Interviewer: What is the target, and where is the binder meant to sit?

Designer: It is a thioredoxin family protein from Aquibacillus, possibly a single domain of it. The site is largely helical, bordered by strands and loops, and the binder is a nanobody. Every structure and outcome here is a model's prediction, untested by experiment.

Interviewer: The target sequence is: MREINVTQFEQVANQSLVFIFVHTPFCGTCKLARKMLETLEEVNDNYHFLTLNGAIAPTLLQQLKIKSVPCLLIIANGQVEQKIYSFESVTNIYHHLQSFTR

The starting nanobody, our first reference, is: QVQLQESGGGLVQAGGSLRLSCAASGRTFSDYSMGWFRQAPGKEREFVATISRLLGSTYYTDSVKGRFTISRDNAKNTVYLQMNSLKPDDTAVYYCAASRRLGIKLTPESEYDYWGQGTQVTVSS

This is the structural model for those sequences.
């Protein structure tokens, strides 16, 4: 998964579909969530996740009303369609994402 | 929903300057990217400038680069267009527009959901 900064976030945000995983350093639940997203990328070519370090982007997190990390943002045509905070399993994540990639 | 009202238009000689303002009311102004469009008589409305909601990143049509500056003041719920070195070809009705979309290059009219009524700018030679 490729890490982006806030400037790059603005550059990609109006694409037709973008998945952005928001994390911070020293976040154990973020590490587990990252592994689940990496697994989904490995088993399904339709999913490509960008990552963003929320610790260097507090204003962005506030503007997007991100409550906590880890958070998976689903952005379509410049609009935040969903924020996912629960990373229970690869299967649960896949079910949340299916409607956006069909 | 947001309501937009432009002001600051008028008659100016070529080489002169004007500052347009667009006051926003209703929902939170900081949730919107803001743009300026213009329509000359007998022509289609065209993109002039946009300023992003997240970082205040700006983008301009080529014909105004270096002459026009878009800015915003979120405390006053206002977006501005500073127009310098005005030319007769800048004569148009100028429209303010608002979009909830993220991103920098919000140039098509279809990306803007809310529009002002326009303000006339006339540049005499």
């Amino acid at each position: 998964m490729r890490e982006i900064n806030v400037t790059q976030f603005e550059q990609v945000a109006n694409q037709s579909l973008v998945f952005i995983f928001v994390h911070t350093p020293f976040c154990g639940t973020c590490k587990l969530a990252r592994k689940m997203l990496e697994t989904l990328e490995e088993v399904n070519d339709n999913y490509h996740f960008l990552t963003l370090n929320g610790a260097i982007a507090p204003t962005l997190l506030q503007q997007l009303k991100i409550k906590s990390v880890p958070c998976l943002l689903i952005i379509a045509n410049g609009q935040v369609e969903q924020k996912i905070y629960s990373f229970e399993s690869v299967t649960n994540i896949y079910h949340h994402l299916q409607s956006f990639t069909r | 929903q947001v309501q937009l009202q432009e002001s600051g238009g008028g008659l100016v000689q070529a080489g002169g300057s004007l500052r347009l303002s667009c006051a926003a009311s209703g929902r939170t102004f900081s949730d919107y990217s803001m743009g300026w469009f213009r329509q000359a008589p007998g022509k289609e409305r065209e993109f002039v400038a946009t300023i992003s909601r997240l970082l205040g990143s700006t983008y301009y049509t080529d014909s105004v680069k270096g002459r026009f500056t878009i800015s915003r003041d979120n405390a006053k719920n206002t977006v501005y267009l500073q127009m310098n070195s005005l030319k007769p070809d800048d004569t148009a009705v100028y429209y303010c527009a608002a979009s909830r979309r993220l991103g920098i290059k919000l140039t098509p009219e279809s990306e803007y959901d809310y529009w002002g009524q326009g303000t006339q700018v006339t540049v005499s030679s």

Numbering each chain sequentially, with no antibody scheme, how do they meet?

Designer: In the binder's CDR2, S52, S57 and the L55 backbone hydrogen-bond to target E10. L54 rests on target F9, L60 and Q63, and L55 on V6 and E10. In CDR3, R101 and L102 hydrogen-bond to the backbone of target N77 and G78, respectively. L102 also lies against target F9, A13, L64, I75 and G78, and I104 against E10.

Interviewer: What does L54→D + L55→N do?

Designer: It is predicted to be very harmful. Both leucines cover partly nonpolar target surface, including V6, F9 and L60, and their polar replacements yield no reliable pose. Burying polar groups there is probably costly, though neither swap can be blamed individually.

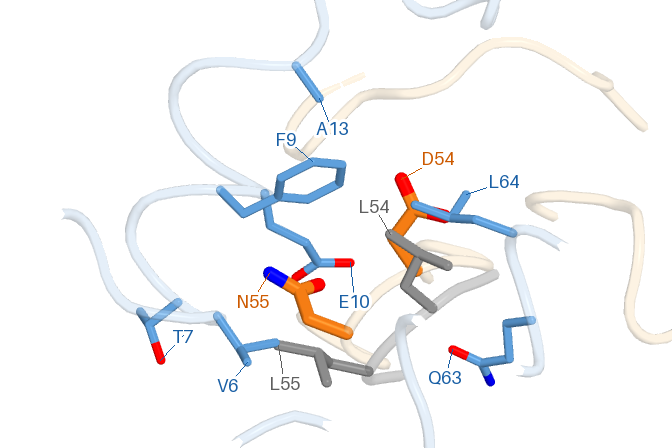
L54→D + L55→N laid onto the reference pose near target V6, F9 and E10, with old side chains gray, new ones orange and target residues blue. These views use one predicted model apiece and draw its polar contacts as dashes; only those that persist from model to model count as bonds in the text.

Interviewer: And S57→D?

Designer: That variant falls far behind in the prediction. The serine's hydrogen bond to target E10 gives way to an uncertain pose, plausibly because aspartate and glutamate repel each other.

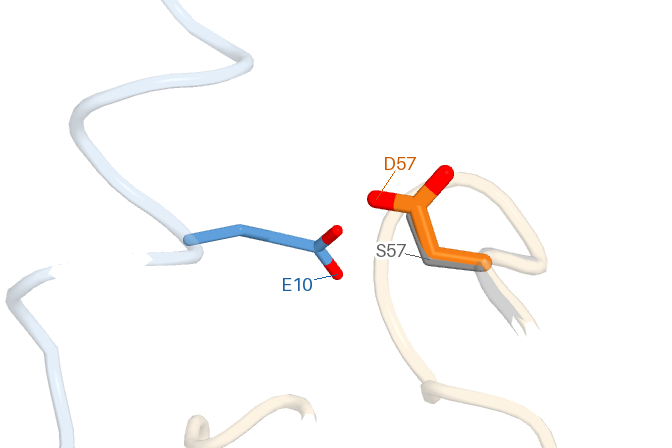
S57→D laid onto the reference pose beside target E10.

Interviewer: What about G103→K in CDR3?

Designer: It is predicted to be strongly deleterious. The glycine only grazes target E10, A13 and N14, yet with lysine the model cannot place the binder confidently. There may be no room for a side chain.

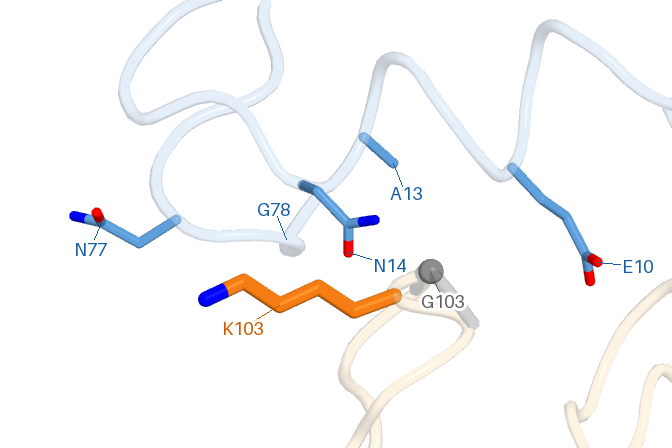
G103→K near target E10, A13 and N14.

Interviewer: How does L55→Y fare?

Designer: It comes out ahead in the prediction and becomes the reference. Tyrosine still covers target V6 and E10, but also reaches T59 and hydrogen-bonds to the L60 backbone. A broad ring with a hydroxyl tip seems to suit this partly polar surface. Elsewhere, the backbones of binder I104 and K105 gain hydrogen bonds to target E10 and N14, respectively, while L54 loses touch with target L60 and L102 with A13.

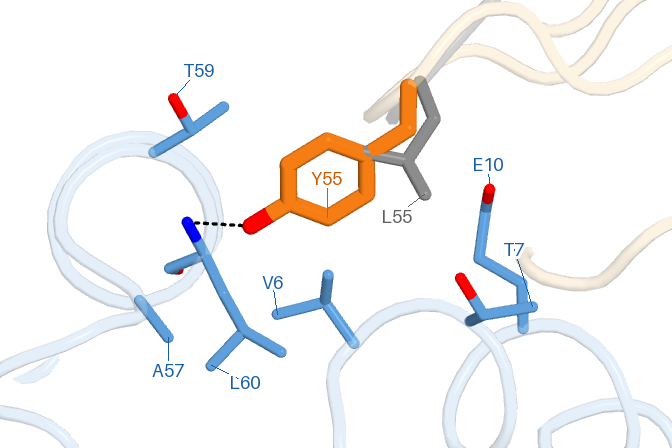
L55→Y among target V6, E10, T59 and L60.

Interviewer: What happens with L102→A + G103→Y?

Designer: The pair is predicted to be very harmful. L102 sits against target F9, L64 and G78 in the reference, whereas the variant has no dependable pose. Alanine may leave a hollow and tyrosine may crowd the loop, but the effects cannot be separated.

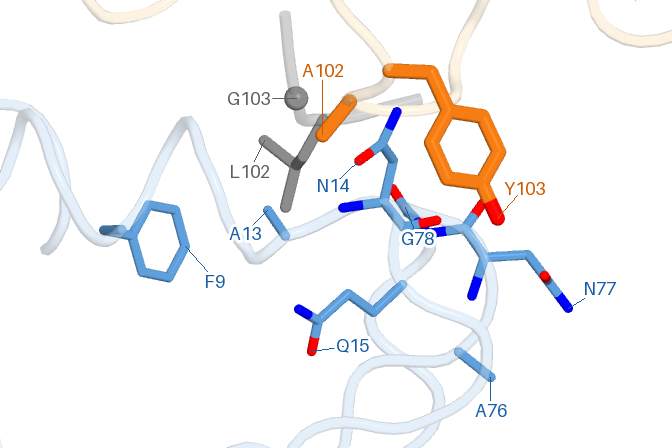
L102→A + G103→Y laid onto the reference pose near target F9, A13 and G78.

Interviewer: And G103→Q alone?

Designer: It too lands far behind in the prediction. Glycine's light touch on target E10, A13 and N14 is replaced by no convincing arrangement, so lysine's charge is unlikely to be the whole problem.

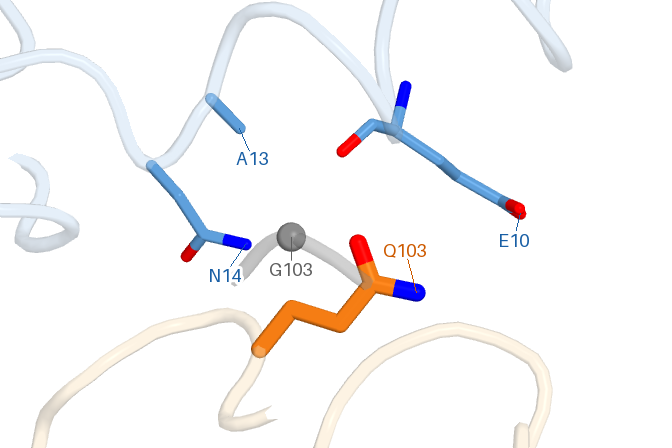
G103→Q beside target E10, A13 and N14.

Interviewer: What of the smaller G103→A?

Designer: Even that is predicted to be strongly deleterious, again without a trustworthy pose. Since one methyl group is enough, I infer that the loop either passes very close to the target helix or needs a backbone shape that favors glycine.

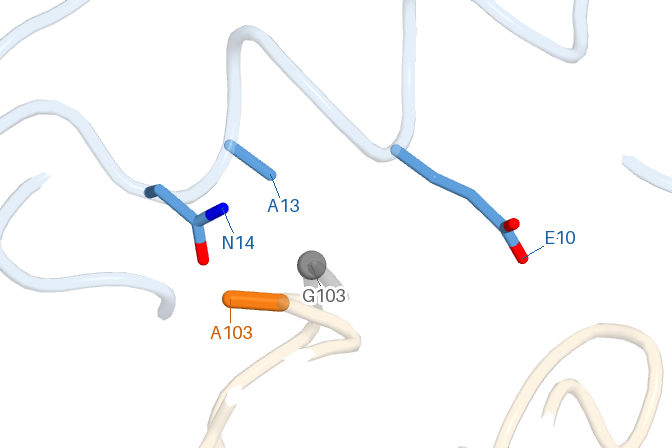
G103→A beside target E10, A13 and N14.

Interviewer: Next door, what does I104→L do?

Designer: The prediction puts it far behind. Isoleucine lies against target E10 and Q11 and shares a backbone hydrogen bond with E10, while leucine leaves the pose unresolved. The two are the same size, so isoleucine's branch next to the backbone may help shape the loop.

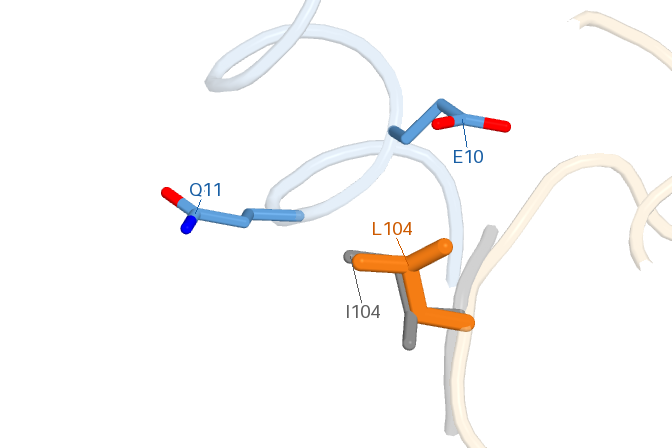
I104→L next to target E10 and Q11.

Interviewer: How about R101→T?

Designer: It is predicted to be very harmful. Arginine stretches along target G78 and Q79 and hydrogen-bonds to the N77 backbone. Threonine gives no reliable pose, perhaps because it is too short to do the same.

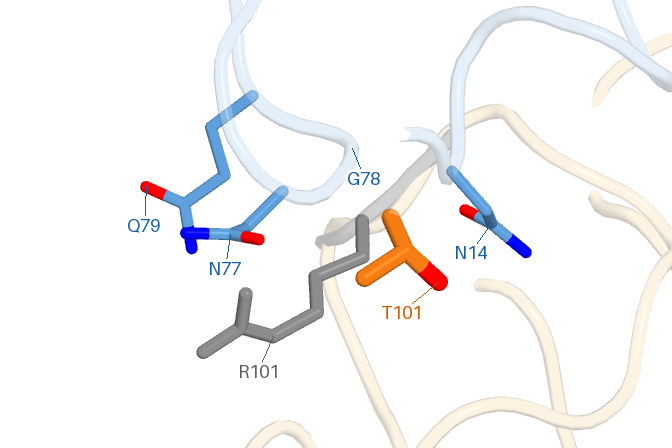
R101→T near target N77, G78 and Q79.

Interviewer: And S57→T + R101→I?

Designer: This variant comes out behind in the prediction, though less drastically. T57 keeps the hydrogen bond to target E10. I101 still touches target G78 but loses Q79 and the bond to N77. Binder L102 also leaves target F9, and K105 loses its bond to N14. Arginine's absence is a plausible cause, but T57 may contribute.

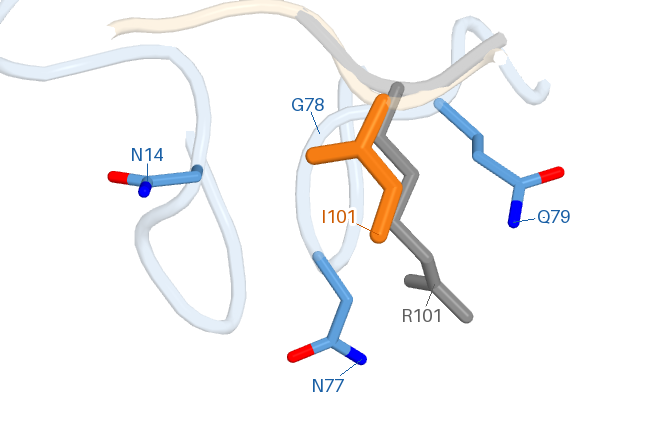
R101→I near target N77, G78 and Q79.

Interviewer: What does L54→M + I104→V give?

Designer: It is predicted to be helpful, and both swaps join Y55 in the new reference. Where L54 touches target F9 and Q63, M54 meets L60, Q63 and L64, so its flexible chain may fit that helix better. V104 gives up packing on target E10 and Q11 but retains the backbone bond to E10, and it branches where isoleucine does. Binder S57 now also presses on target E10, while L102 leaves F9. Neither swap can take the credit alone.

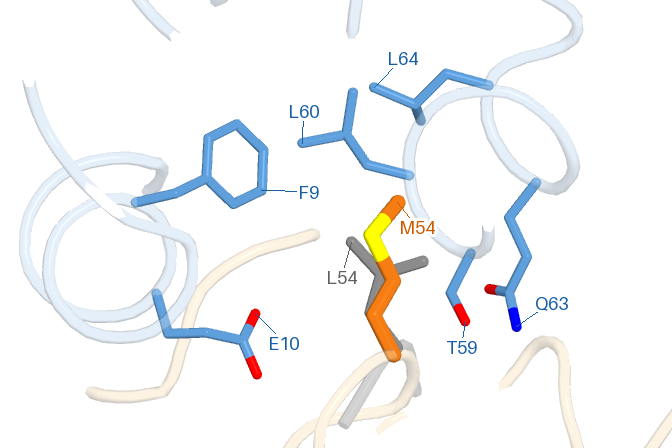
L54→M among target F9, L60, Q63 and L64.

Interviewer: From there, what about M54→N + Y55→K?

Designer: That is predicted to be strongly deleterious. In the reference these residues cover the target from V6 and E10 across to L60 and L64, with Y55 hydrogen-bonding to E10 and L60. The variant has no credible pose, which again suggests that this patch wants largely nonpolar cover.

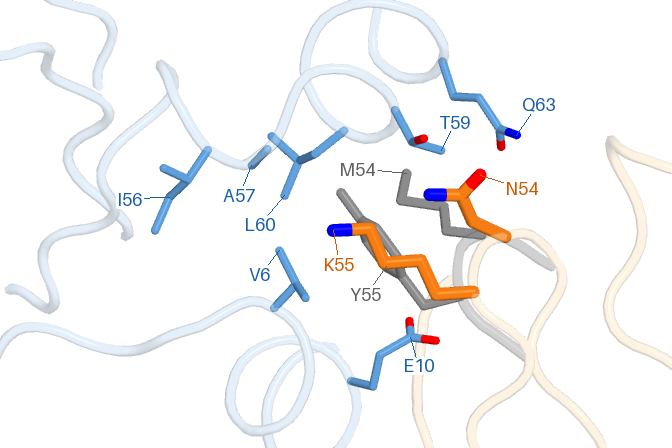
M54→N + Y55→K laid onto the reference pose near target V6, E10, L60 and Q63.

Interviewer: How does K105→N do?

Designer: It trails far behind in the prediction. The backbone hydrogen bond to target N14 disappears, and asparagine makes no lasting contact. Binder M54, R101 and V104 gain packing on target F9, N77 and E10, respectively, while S57 loses its packing on E10 and R101 on Q79. As the missing bond comes from the backbone, lysine may act indirectly by positioning the loop.

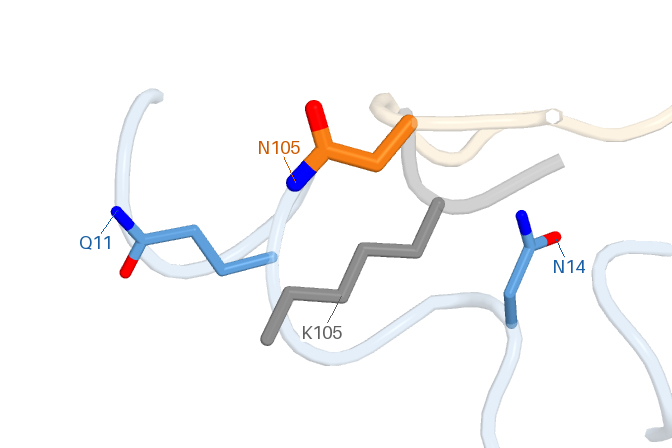
K105→N near target Q11 and N14.

Interviewer: And G56→L in CDR2?

Designer: It is predicted to be very harmful. Both residues merely brush target E10, and the only loss is binder R101's contact with target Q79. The contacts do not explain so large a drop, though the CDR2 turn may need glycine.

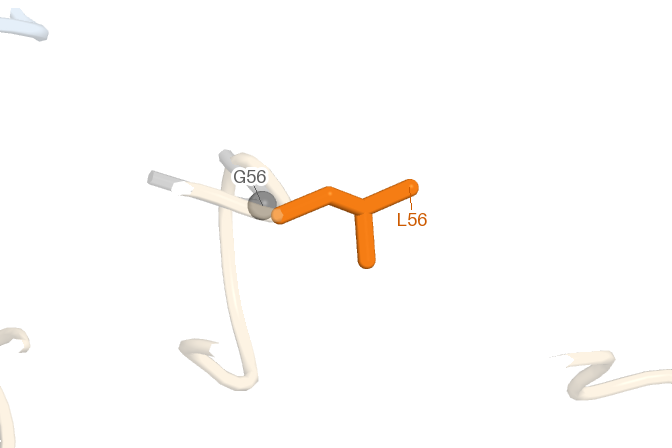
G56→L, with no target residue close enough to be drawn.

Interviewer: What happens with K105→G?

Designer: The prediction places it far behind. Like asparagine, glycine loses the bond to target N14 and holds no steady contact. Binder M54 and L102 pick up target F9 and R101 picks up N77, but M54 leaves L64 and S57 stops packing on E10. Both replacements fit the idea that lysine helps hold this backbone in place.

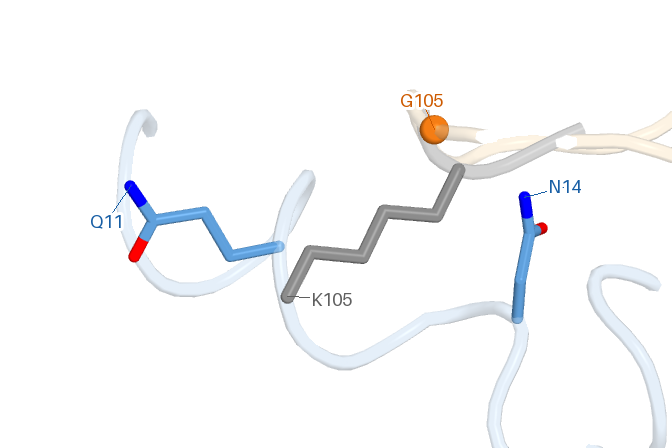
K105→G near target Q11 and N14.

Interviewer: And R53→W in CDR2?

Designer: It is predicted to be strongly deleterious. Arginine only skims target Q63, yet tryptophan leaves the binder without a clear placement. That slight contact does not account for it, although the bulky ring might disturb the loop.

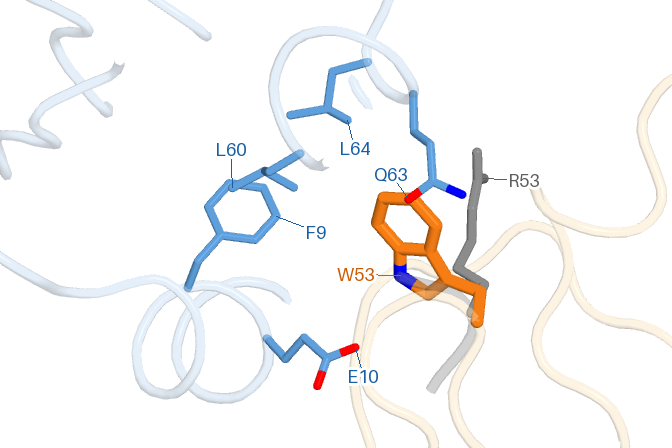
R53→W near target F9, L60, Q63 and L64.

Interviewer: Which design is best overall?

Designer: The one carrying L54→M + L55→Y + I104→V, which comes out far ahead of the start in the prediction and has a confidently modelled interface.

Its sequence is: QVQLQESGGGLVQAGGSLRLSCAASGRTFSDYSMGWFRQAPGKEREFVATISRMYGSTYYTDSVKGRFTISRDNAKNTVYLQMNSLKPDDTAVYYCAASRRLGVKLTPESEYDYWGQGTQVTVSS

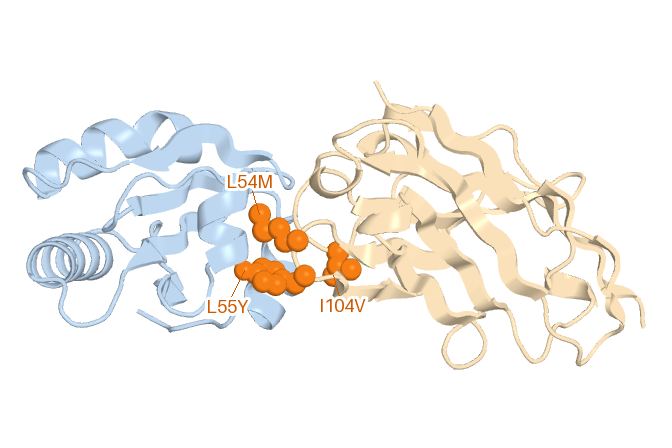
The final complex, with the target pale blue, the binder pale orange and side chains that differ from the start as orange spheres.

Interviewer: So what does this target want from a binder?

Designer: The predictions favor small hydroxyl side chains at binder positions 52 and 57 to hydrogen-bond with target E10. They favor a flexible nonpolar residue at 54 against target L60 and L64, and tyrosine at 55 to span V6 to L60. In CDR3, they favor arginine at 101 to reach the target N77 backbone and leucine at 102 against target L64, I75 and G78. Valine or isoleucine at 104 and lysine at 105 go with backbone bonds to target E10 and N14.

They disfavor an acid at 57, polar or charged pairs at 54 and 55, tryptophan at 53, and leucine at 56 or 104. Position 103 is best left as glycine, a reminder that a residue making almost no contact is not necessarily free to change.